A helical minibinder against ribosomal silencing factor RsfS

The binder covered a surface of RsfS, the ribosomal silencing factor of Megalodesulfovibrio gigas, where several strands lay between a helical segment and a loop of small residues. Leucine, methionine and aromatic side chains made much of this surface hydrophobic, while glutamate and aspartate supplied negative charge. All structures and binding effects described here were predicted by computation, and none was measured in an experiment.

Target sequence: MTHTQHKYNAMPFDEKARLLAARLHDKQADEPIGLILRGRSAATDAMLIATAKTQRHAQALADAVTELAREQNLEVLGVEGYKAGQWVLMDLNDVLVHIFTGDMRRLFNLEGLWLQVPRMDLALPDSSRPAAPESAQSTQDTQDAQDADA

Starting binder sequence: SEEDERDLKDVEDLKRMIRRLREKAAETYKKVKASSGGGSSDESAEYRKELMQYLLQLKIVDYYLRRVLRRIAARQ

In silico complex, binder last:
Amino acid sequence: MTHTQHKYNAMPFDEKARLLAARLHDKQADEPIGLILRGRSAATDAMLIATAKTQRHAQALADAVTELAREQNLEVLGVEGYKAGQWVLMDLNDVLVHIFTGDMRRLFNLEGLWLQVPRMDLALPDSSRPAAPESAQSTQDTQDAQDADA
Amino acid sequence: SEEDERDLKDVEDLKRMIRRLREKAAETYKKVKASSGGGSSDESAEYRKELMQYLLQLKIVDYYLRRVLRRIAARQ
């Protein structure tokens, strides 16, 4: 019988937020953003906000955050709102993750509550740097160019 | 300690945010009442949406305040 206890990973908050955002992005969350709150008297060092397409998708995103935390040995201090799936808050100590459905994100407007805080560069493929030529907002119209030839 | 001073400042800042949000909610509520008596339905709907936003923001800031208070209590 083993009784081993492990310390949680002391990952820096900015690395933690970027890993979380990458996992949310990989699971199809929309518009993830990070707010740097360290030094701003906000009770945490960073806030990560992302949008789920549906209530069920919000639950799946929360599950993905929980699994990432397990993989990286990060502590999850609390999860609120999971069952309803309209606003899920996950407390990873120095990073708080907010997963909203689109309507709830607009209503909460957390970004407006902390207007003067810096945004974190999340280094995500879609939201943080130019896409490869063709994929940008090119009138991807569609042609679904992807369907036709790529 | 430095951690205690940071937490106490956070408590004061979060309480100040709560007071401002309560004031904005009260002011917006007055506009909701006034617009439902004579304004257009679009105008009243906009004020109700704004009011809901302040109330939801209050819930989040209150959560953060309770988080800090728990952290302070856990150290003593």

The 76-residue binder had two helices. The second lay across the target's strands and helical segment, and the first reached the loop around target Ser41 as well as target Leu113 and Trp114. Each variant was made from the running best, initially the starting design, and was compared with it.

The first variant carried p.Ile60Leu in the second helix, where binder Ile60 touched target Trp87, His98, Phe108 and Leu110. The swap was predicted to weaken binding and was set aside. Leucine kept the other neighbors but lost target Phe108. The two side chains are isomers that branch at different carbons, so the difference probably lay in how their shapes fitted these surroundings.

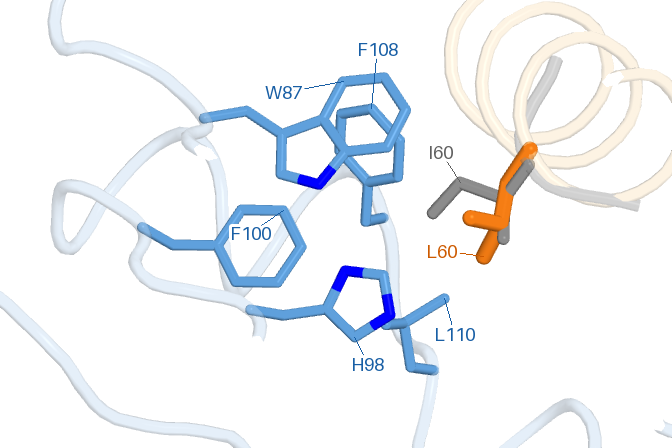
The p.Ile60Leu swap near target Trp87, His98, Phe108 and Leu110, with the old side chain gray, the new one orange and target residues blue. In every panel, a dashed line is a polar contact in that particular model; the text follows the consensus of the predictions, so the two can differ.

Further along that helix came p.Arg67Thr. Binder Arg67 formed a salt bridge with target Asp91, hydrogen-bonded to the backbone of target Ala43 and Asn93, and touched target Leu96. This variant was expected to be a much weaker binder and was discarded. It could not be placed reliably on the target, so its contacts were unknown. Threonine is short and uncharged, and presumably could not replace the arginine's polar links.

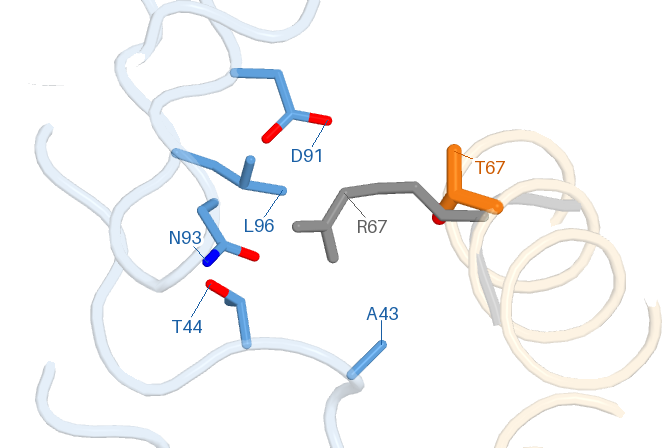
The p.Arg67Thr variant laid onto the earlier design's pose, near target Ala43, Asp91, Asn93 and Leu96.

The next variant combined p.Arg6Phe, p.Gln53Arg and p.Tyr64Met. In the first helix, binder Arg6 made a salt bridge with target Asp45. In the second, Gln53 hydrogen-bonded to the backbone of target Leu107 and touched that residue and Asn109, while Tyr64 lay against target Met47, Leu96, His98 and Trp114, with a hydrogen bond to the histidine. Together the swaps were predicted to strengthen binding, and the variant became the running best.

Binder Phe6 now rested on target Gly39, Ser41 and Ala42, Arg53 kept the backbone bond, and Met64 settled against target Ala43, Met47 and Trp114. Binder Asp10 gained hydrogen bonds to target Ser41 and the Ala42 backbone, whereas binder Asp13 let go of Ser41 and binder Arg71 lost its bond to the target's Ala43 backbone. A closer fit along the loop may have helped, but no single swap could be credited.

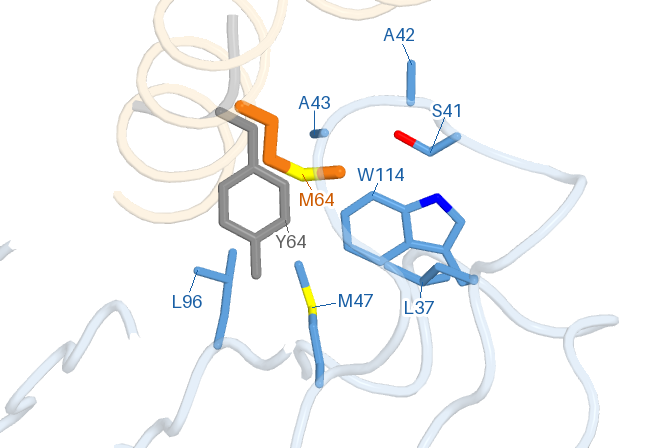
The p.Tyr64Met swap with target Ala43, Met47, Leu96 and Trp114.

The swap p.Phe6His then changed the ring that lay over target Gly39, Ser41 and Ala42. It was predicted to be strongly deleterious, and phenylalanine stayed. Histidine made no lasting contact with the target. Binder Asp10 also lost its hydrogen bonds to the loop, and binder Gln57 no longer rested against target Phe108. Small residues leave a loop's backbone open to a flat hydrophobic ring, and the smaller, more polar imidazole apparently could not hold the first helix there.

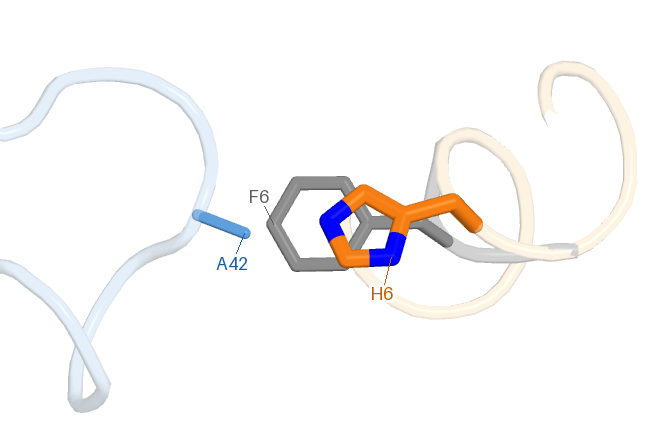
The p.Phe6His swap near target Ala42, with the old binder laid onto the new pose.

Another variant introduced p.Arg67Lys, replacing the binder arginine that paired with target Asp91, bonded to the Ala43 and Asn93 backbone, and touched Asn93 and Leu96. The prediction was that this swap would be beneficial, so it entered the running best. Lysine preserved the salt bridge and backbone bonds, and it leaned on target Ala43 in place of Asn93 and Leu96. Its compact charged tip may have fitted among these oxygen atoms more easily than the broad guanidinium group.

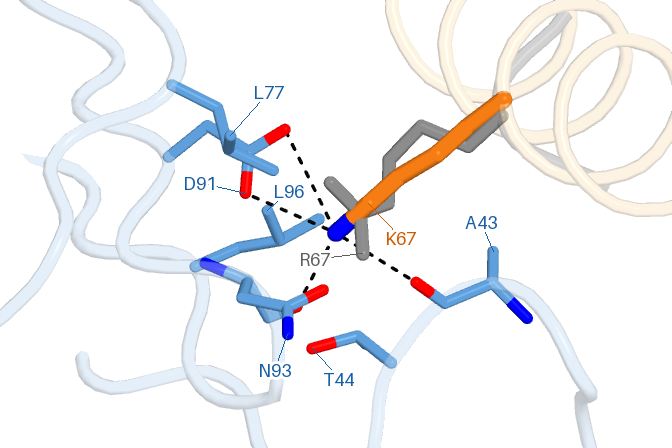
The p.Arg67Lys swap with target Ala43, Asp91, Asn93 and Leu96.

In p.Gln57Arg, the residue replaced was a second-helix glutamine that hydrogen-bonded to the backbone of target Phe108 and touched Phe108 and Leu113. Binding was predicted to weaken sharply, and the glutamine was retained. Arginine kept these interactions and added a bond to the backbone of target Asn109, so the contacts did not explain the result. Placing a bulky charge beside hydrophobic side chains was one possible cost.

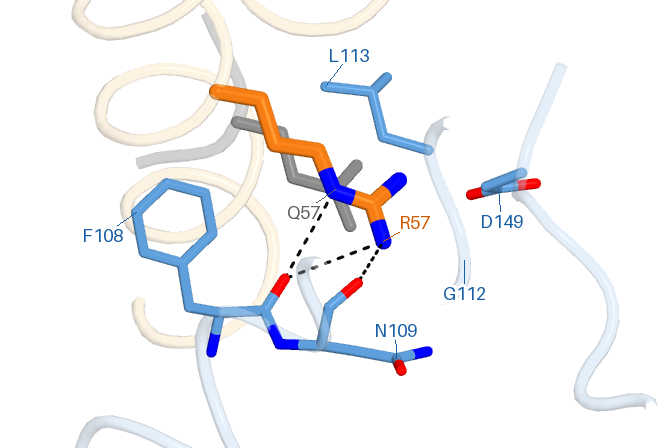
The p.Gln57Arg swap with target Phe108, Asn109 and Leu113.

Binder Tyr63, changed by p.Tyr63Arg, lay across target Glu80, Leu89 and Asp91 and hydrogen-bonded to Asp91. The swap was predicted to be highly damaging and was not kept. Arginine still touched target Leu89 and formed a salt bridge with Glu80, but it lost Asp91. The new ion pair was probably a poor substitute for a ring that could cover the leucine while directing its hydroxyl at the aspartate.

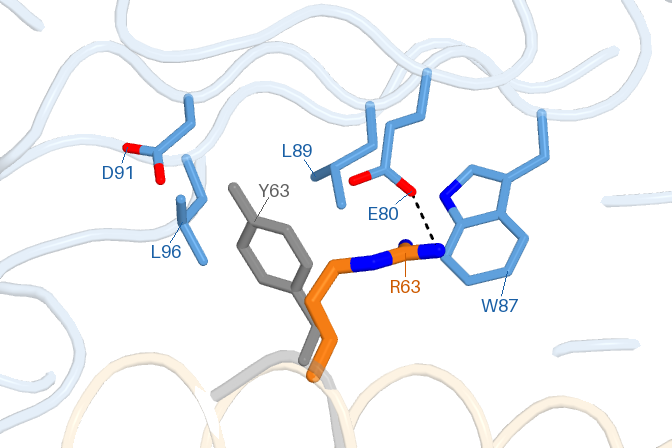
The p.Tyr63Arg swap with target Glu80, Leu89 and Asp91.

The swap p.Leu56Phe enlarged a second-helix side chain that sat among target Trp87, Leu107 and Phe108. Its predicted effect was neutral, leaving the running best unchanged. Of those neighbors, the new ring touched only Phe108. Contact between the aromatic rings may have made up for what was lost, without adding anything overall.

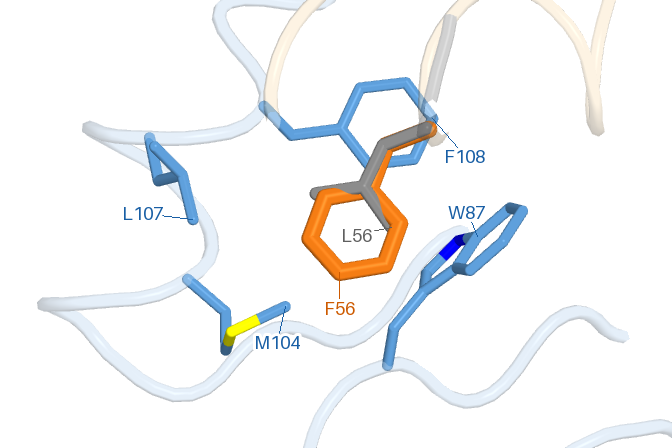
The p.Leu56Phe swap with target Trp87, Met104, Leu107 and Phe108.

With p.Lys67Ser, the binder lysine that linked target Asp91 to the backbone of Ala43 and Asn93 was exchanged. The variant was expected to be a weaker binder, and lysine remained. Serine merely touched target Ala43, with no salt bridge or backbone bonds. Like the threonine result, this suggested that the position needed both reach and positive charge.

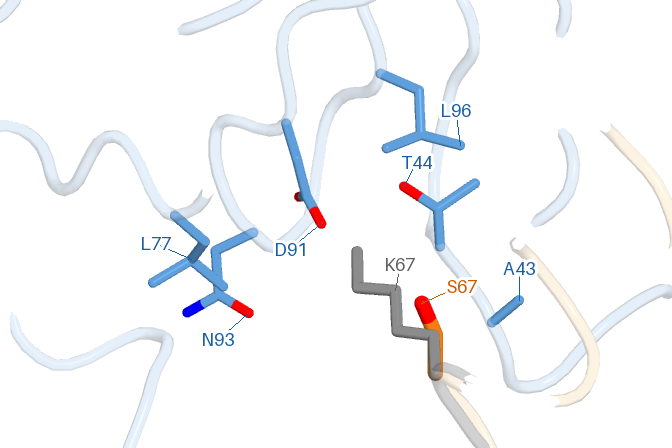
The p.Lys67Ser swap with target Ala43, Asp91 and Asn93.

Next, p.Met64Gln altered the binder residue nestled against target Ala43, Met47 and Trp114. A large loss of binding strength was predicted, and the swap was dropped. Glutamine still reached target Ala43 and Trp114 but not Met47. Elsewhere, binder Asp10 lost its hydrogen bond to target Ser41, and binder Ile60 parted from target Leu89. Glutamine and methionine are similar in length, so the likely problem was an amide shielded from water without a hydrogen-bonding partner.

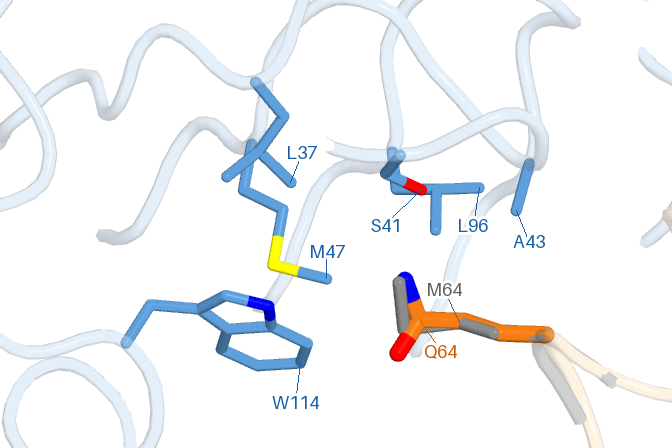
The p.Met64Gln swap with target Ala43, Met47 and Trp114.

The following variant joined p.Lys49Glu, p.Tyr63Leu and p.Lys67Leu, all in the second helix. Binder Lys49 touched target Leu107, Tyr63 spanned target Glu80, Leu89 and Asp91, and Lys67 bound target Asp91 and the nearby loop backbone. The combination was predicted to be severely deleterious, and none of it was carried forward.

Binder Glu49 still touched target Leu107, but Leu63 reached only target Leu89, and Leu67 made just nonpolar contact with target Ala43 and Leu96. Binder Arg70 picked up a salt bridge with target Asp91, while binder Met17 lost target Leu113 and binder Ile60 lost target Leu89. Removing the polar links at positions 63 and 67 was a plausible cause, although the swaps' effects could not be separated.

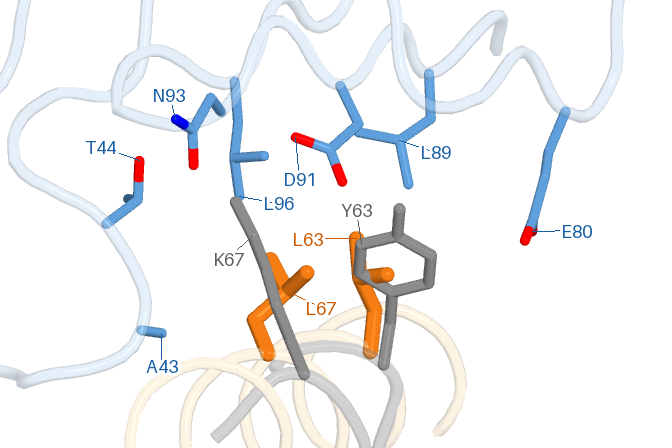
The p.Lys67Leu and p.Tyr63Leu swaps with target Ala43, Glu80, Leu89, Asp91 and Leu96.

The swap p.Ile60Leu was then made in the current running best, where binder Ile60 touched target Trp87, Leu89, His98 and Phe108. Here it was predicted to be advantageous, and this variant became the running best. Leucine gave up target Leu89, kept the rest, and reached Met47 and Trp114. Binder position 64, a helical turn away, now held methionine instead of tyrosine, which may have left room for leucine's branched tip. Other residues had also changed since the first variant, so that explanation remained an inference. The reversal showed how a swap's predicted value can depend on the rest of the design.

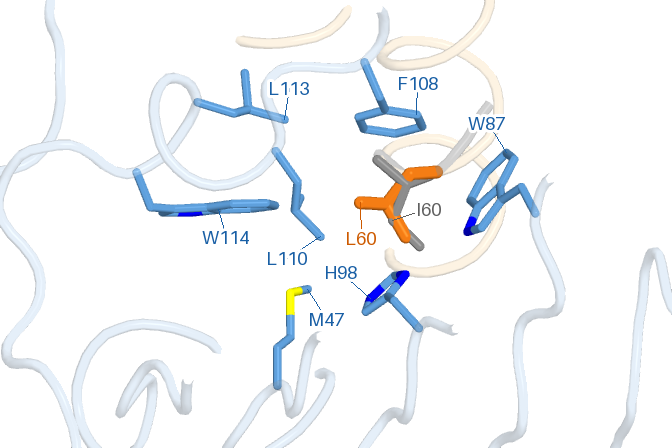
The p.Ile60Leu swap with target Met47, Trp87, His98, Phe108 and Trp114.

In the first helix, p.Thr28Tyr replaced a threonine that had no persistent contact with RsfS. Predicted binding was essentially unchanged, and the swap was not adopted. Tyrosine did not engage the target either, although binder Arg53 lost a contact with target Phe108. The position was probably too far from the interface for extra bulk to help.

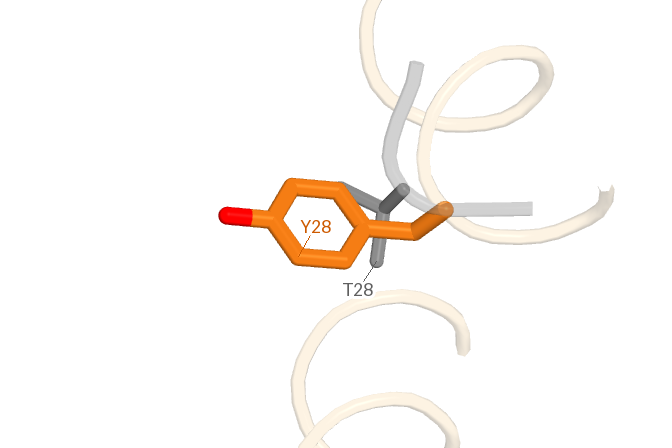
The p.Thr28Tyr swap, with no target residue near enough to be drawn.

Binder Lys59, in the second helix, rested against target Trp87 and was exchanged in p.Lys59Tyr. The swap was predicted to be tolerated, with no clear gain, so lysine stayed. Tyrosine kept the tryptophan contact and hydrogen-bonded to target Glu80, while binder Lys67 stopped leaning on target Asn93. If the new bond was exposed to water, it may have been worth little.

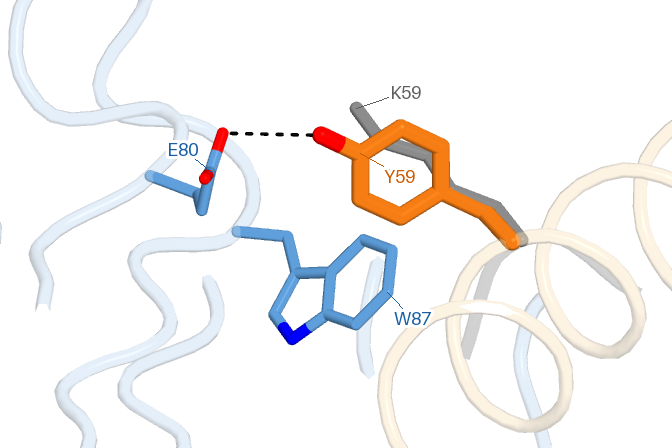
The p.Lys59Tyr swap with target Glu80 and Trp87.

The swap p.Tyr63Val returned to the binder tyrosine that covered target Glu80 and Leu89 and bonded to Asp91. A weaker binder was expected from this change, and it was rejected. Valine touched only target Leu89. Neighboring binder Lys67 also lost its bond to the backbone of target Ala43 and its close contact with Asn93. Tyrosine thus seemed both to reach the acidic residues and to help position the lysine.

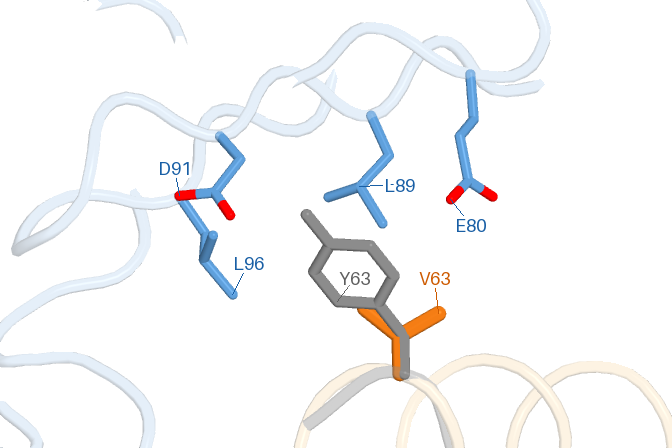
The p.Tyr63Val swap with target Glu80, Leu89 and Asp91.

Another variant carried p.Lys59Val, at the binder lysine beside target Trp87. The swap was predicted to be neutral, and the running best stood. Valine also touched the tryptophan, suggesting that this contact required neither a long side chain nor a charge.

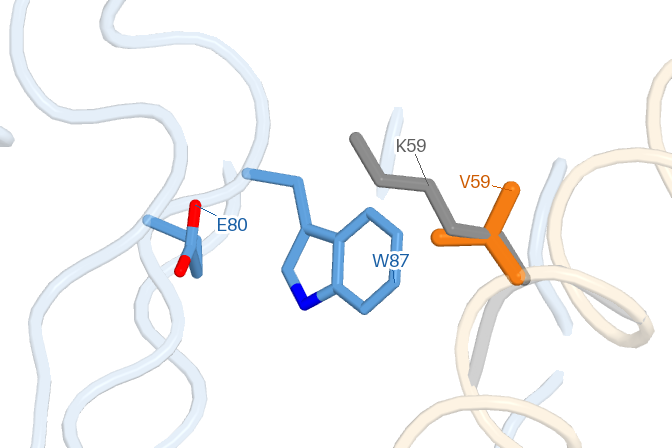
The p.Lys59Val swap with target Glu80 and Trp87.

With p.Lys59Ile, the same binder lysine against target Trp87 became isoleucine. This was predicted neither to strengthen nor to weaken binding appreciably, and lysine was kept. Isoleucine likewise touched the tryptophan. Every residue tried here offered some nonpolar surface to that ring, which was apparently enough.

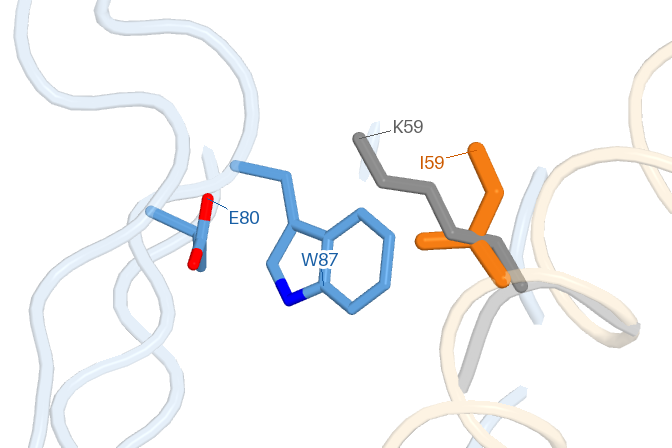
The p.Lys59Ile swap with target Glu80 and Trp87.

The best design overall carried p.Arg6Phe, p.Gln53Arg, p.Ile60Leu, p.Tyr64Met and p.Arg67Lys. It was expected to be a much stronger binder than the starting design, and its interface was modelled with confidence.

Final binder sequence: SEEDEFDLKDVEDLKRMIRRLREKAAETYKKVKASSGGGSSDESAEYRKELMRYLLQLKLVDYMLRKVLRRIAARQ

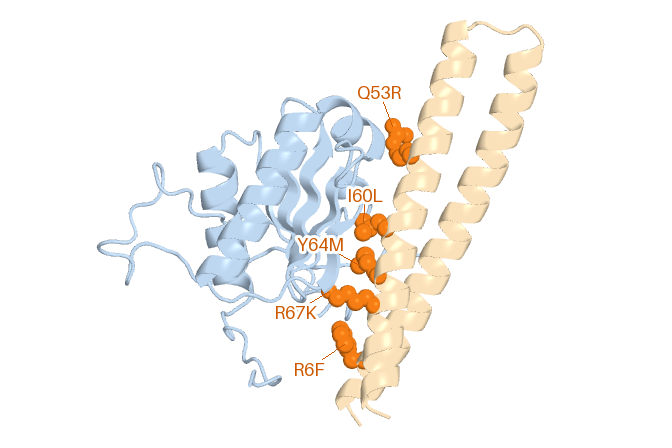
The whole final complex, with the target pale blue, the binder pale orange and side chains that differ from the start shown as orange spheres.

The predictions favored a hydrophobic center on the binder's second helix. Leu56, Leu60 and Met64 together covered target Met47, Trp87, His98, Phe108 and Trp114. Position 64 favored methionine over polar glutamine, position 56 accepted phenylalanine, and leucine was preferred at 60 only in the later background containing Met64. Beside this center, binder Arg53 and Gln57 bonded to the backbone of the target's helical segment, with neutral glutamine favored over arginine at 57.

Around target Asp91, the predictions favored tyrosine at binder position 63 and a long, positive side chain at 67, preferably lysine. On the first helix, they favored phenylalanine over histidine at position 6, lying on the target's Gly39 to Ala42 loop beside the hydrogen bonds from binder Asp10. Positions 28 and 59 offered latitude but no gain. The changes to avoid were short or purely aliphatic residues at 63 and 67, polar replacements at 6 and 64, and arginine at 57 or 63, where even a new hydrogen bond or salt bridge came with much weaker predicted binding.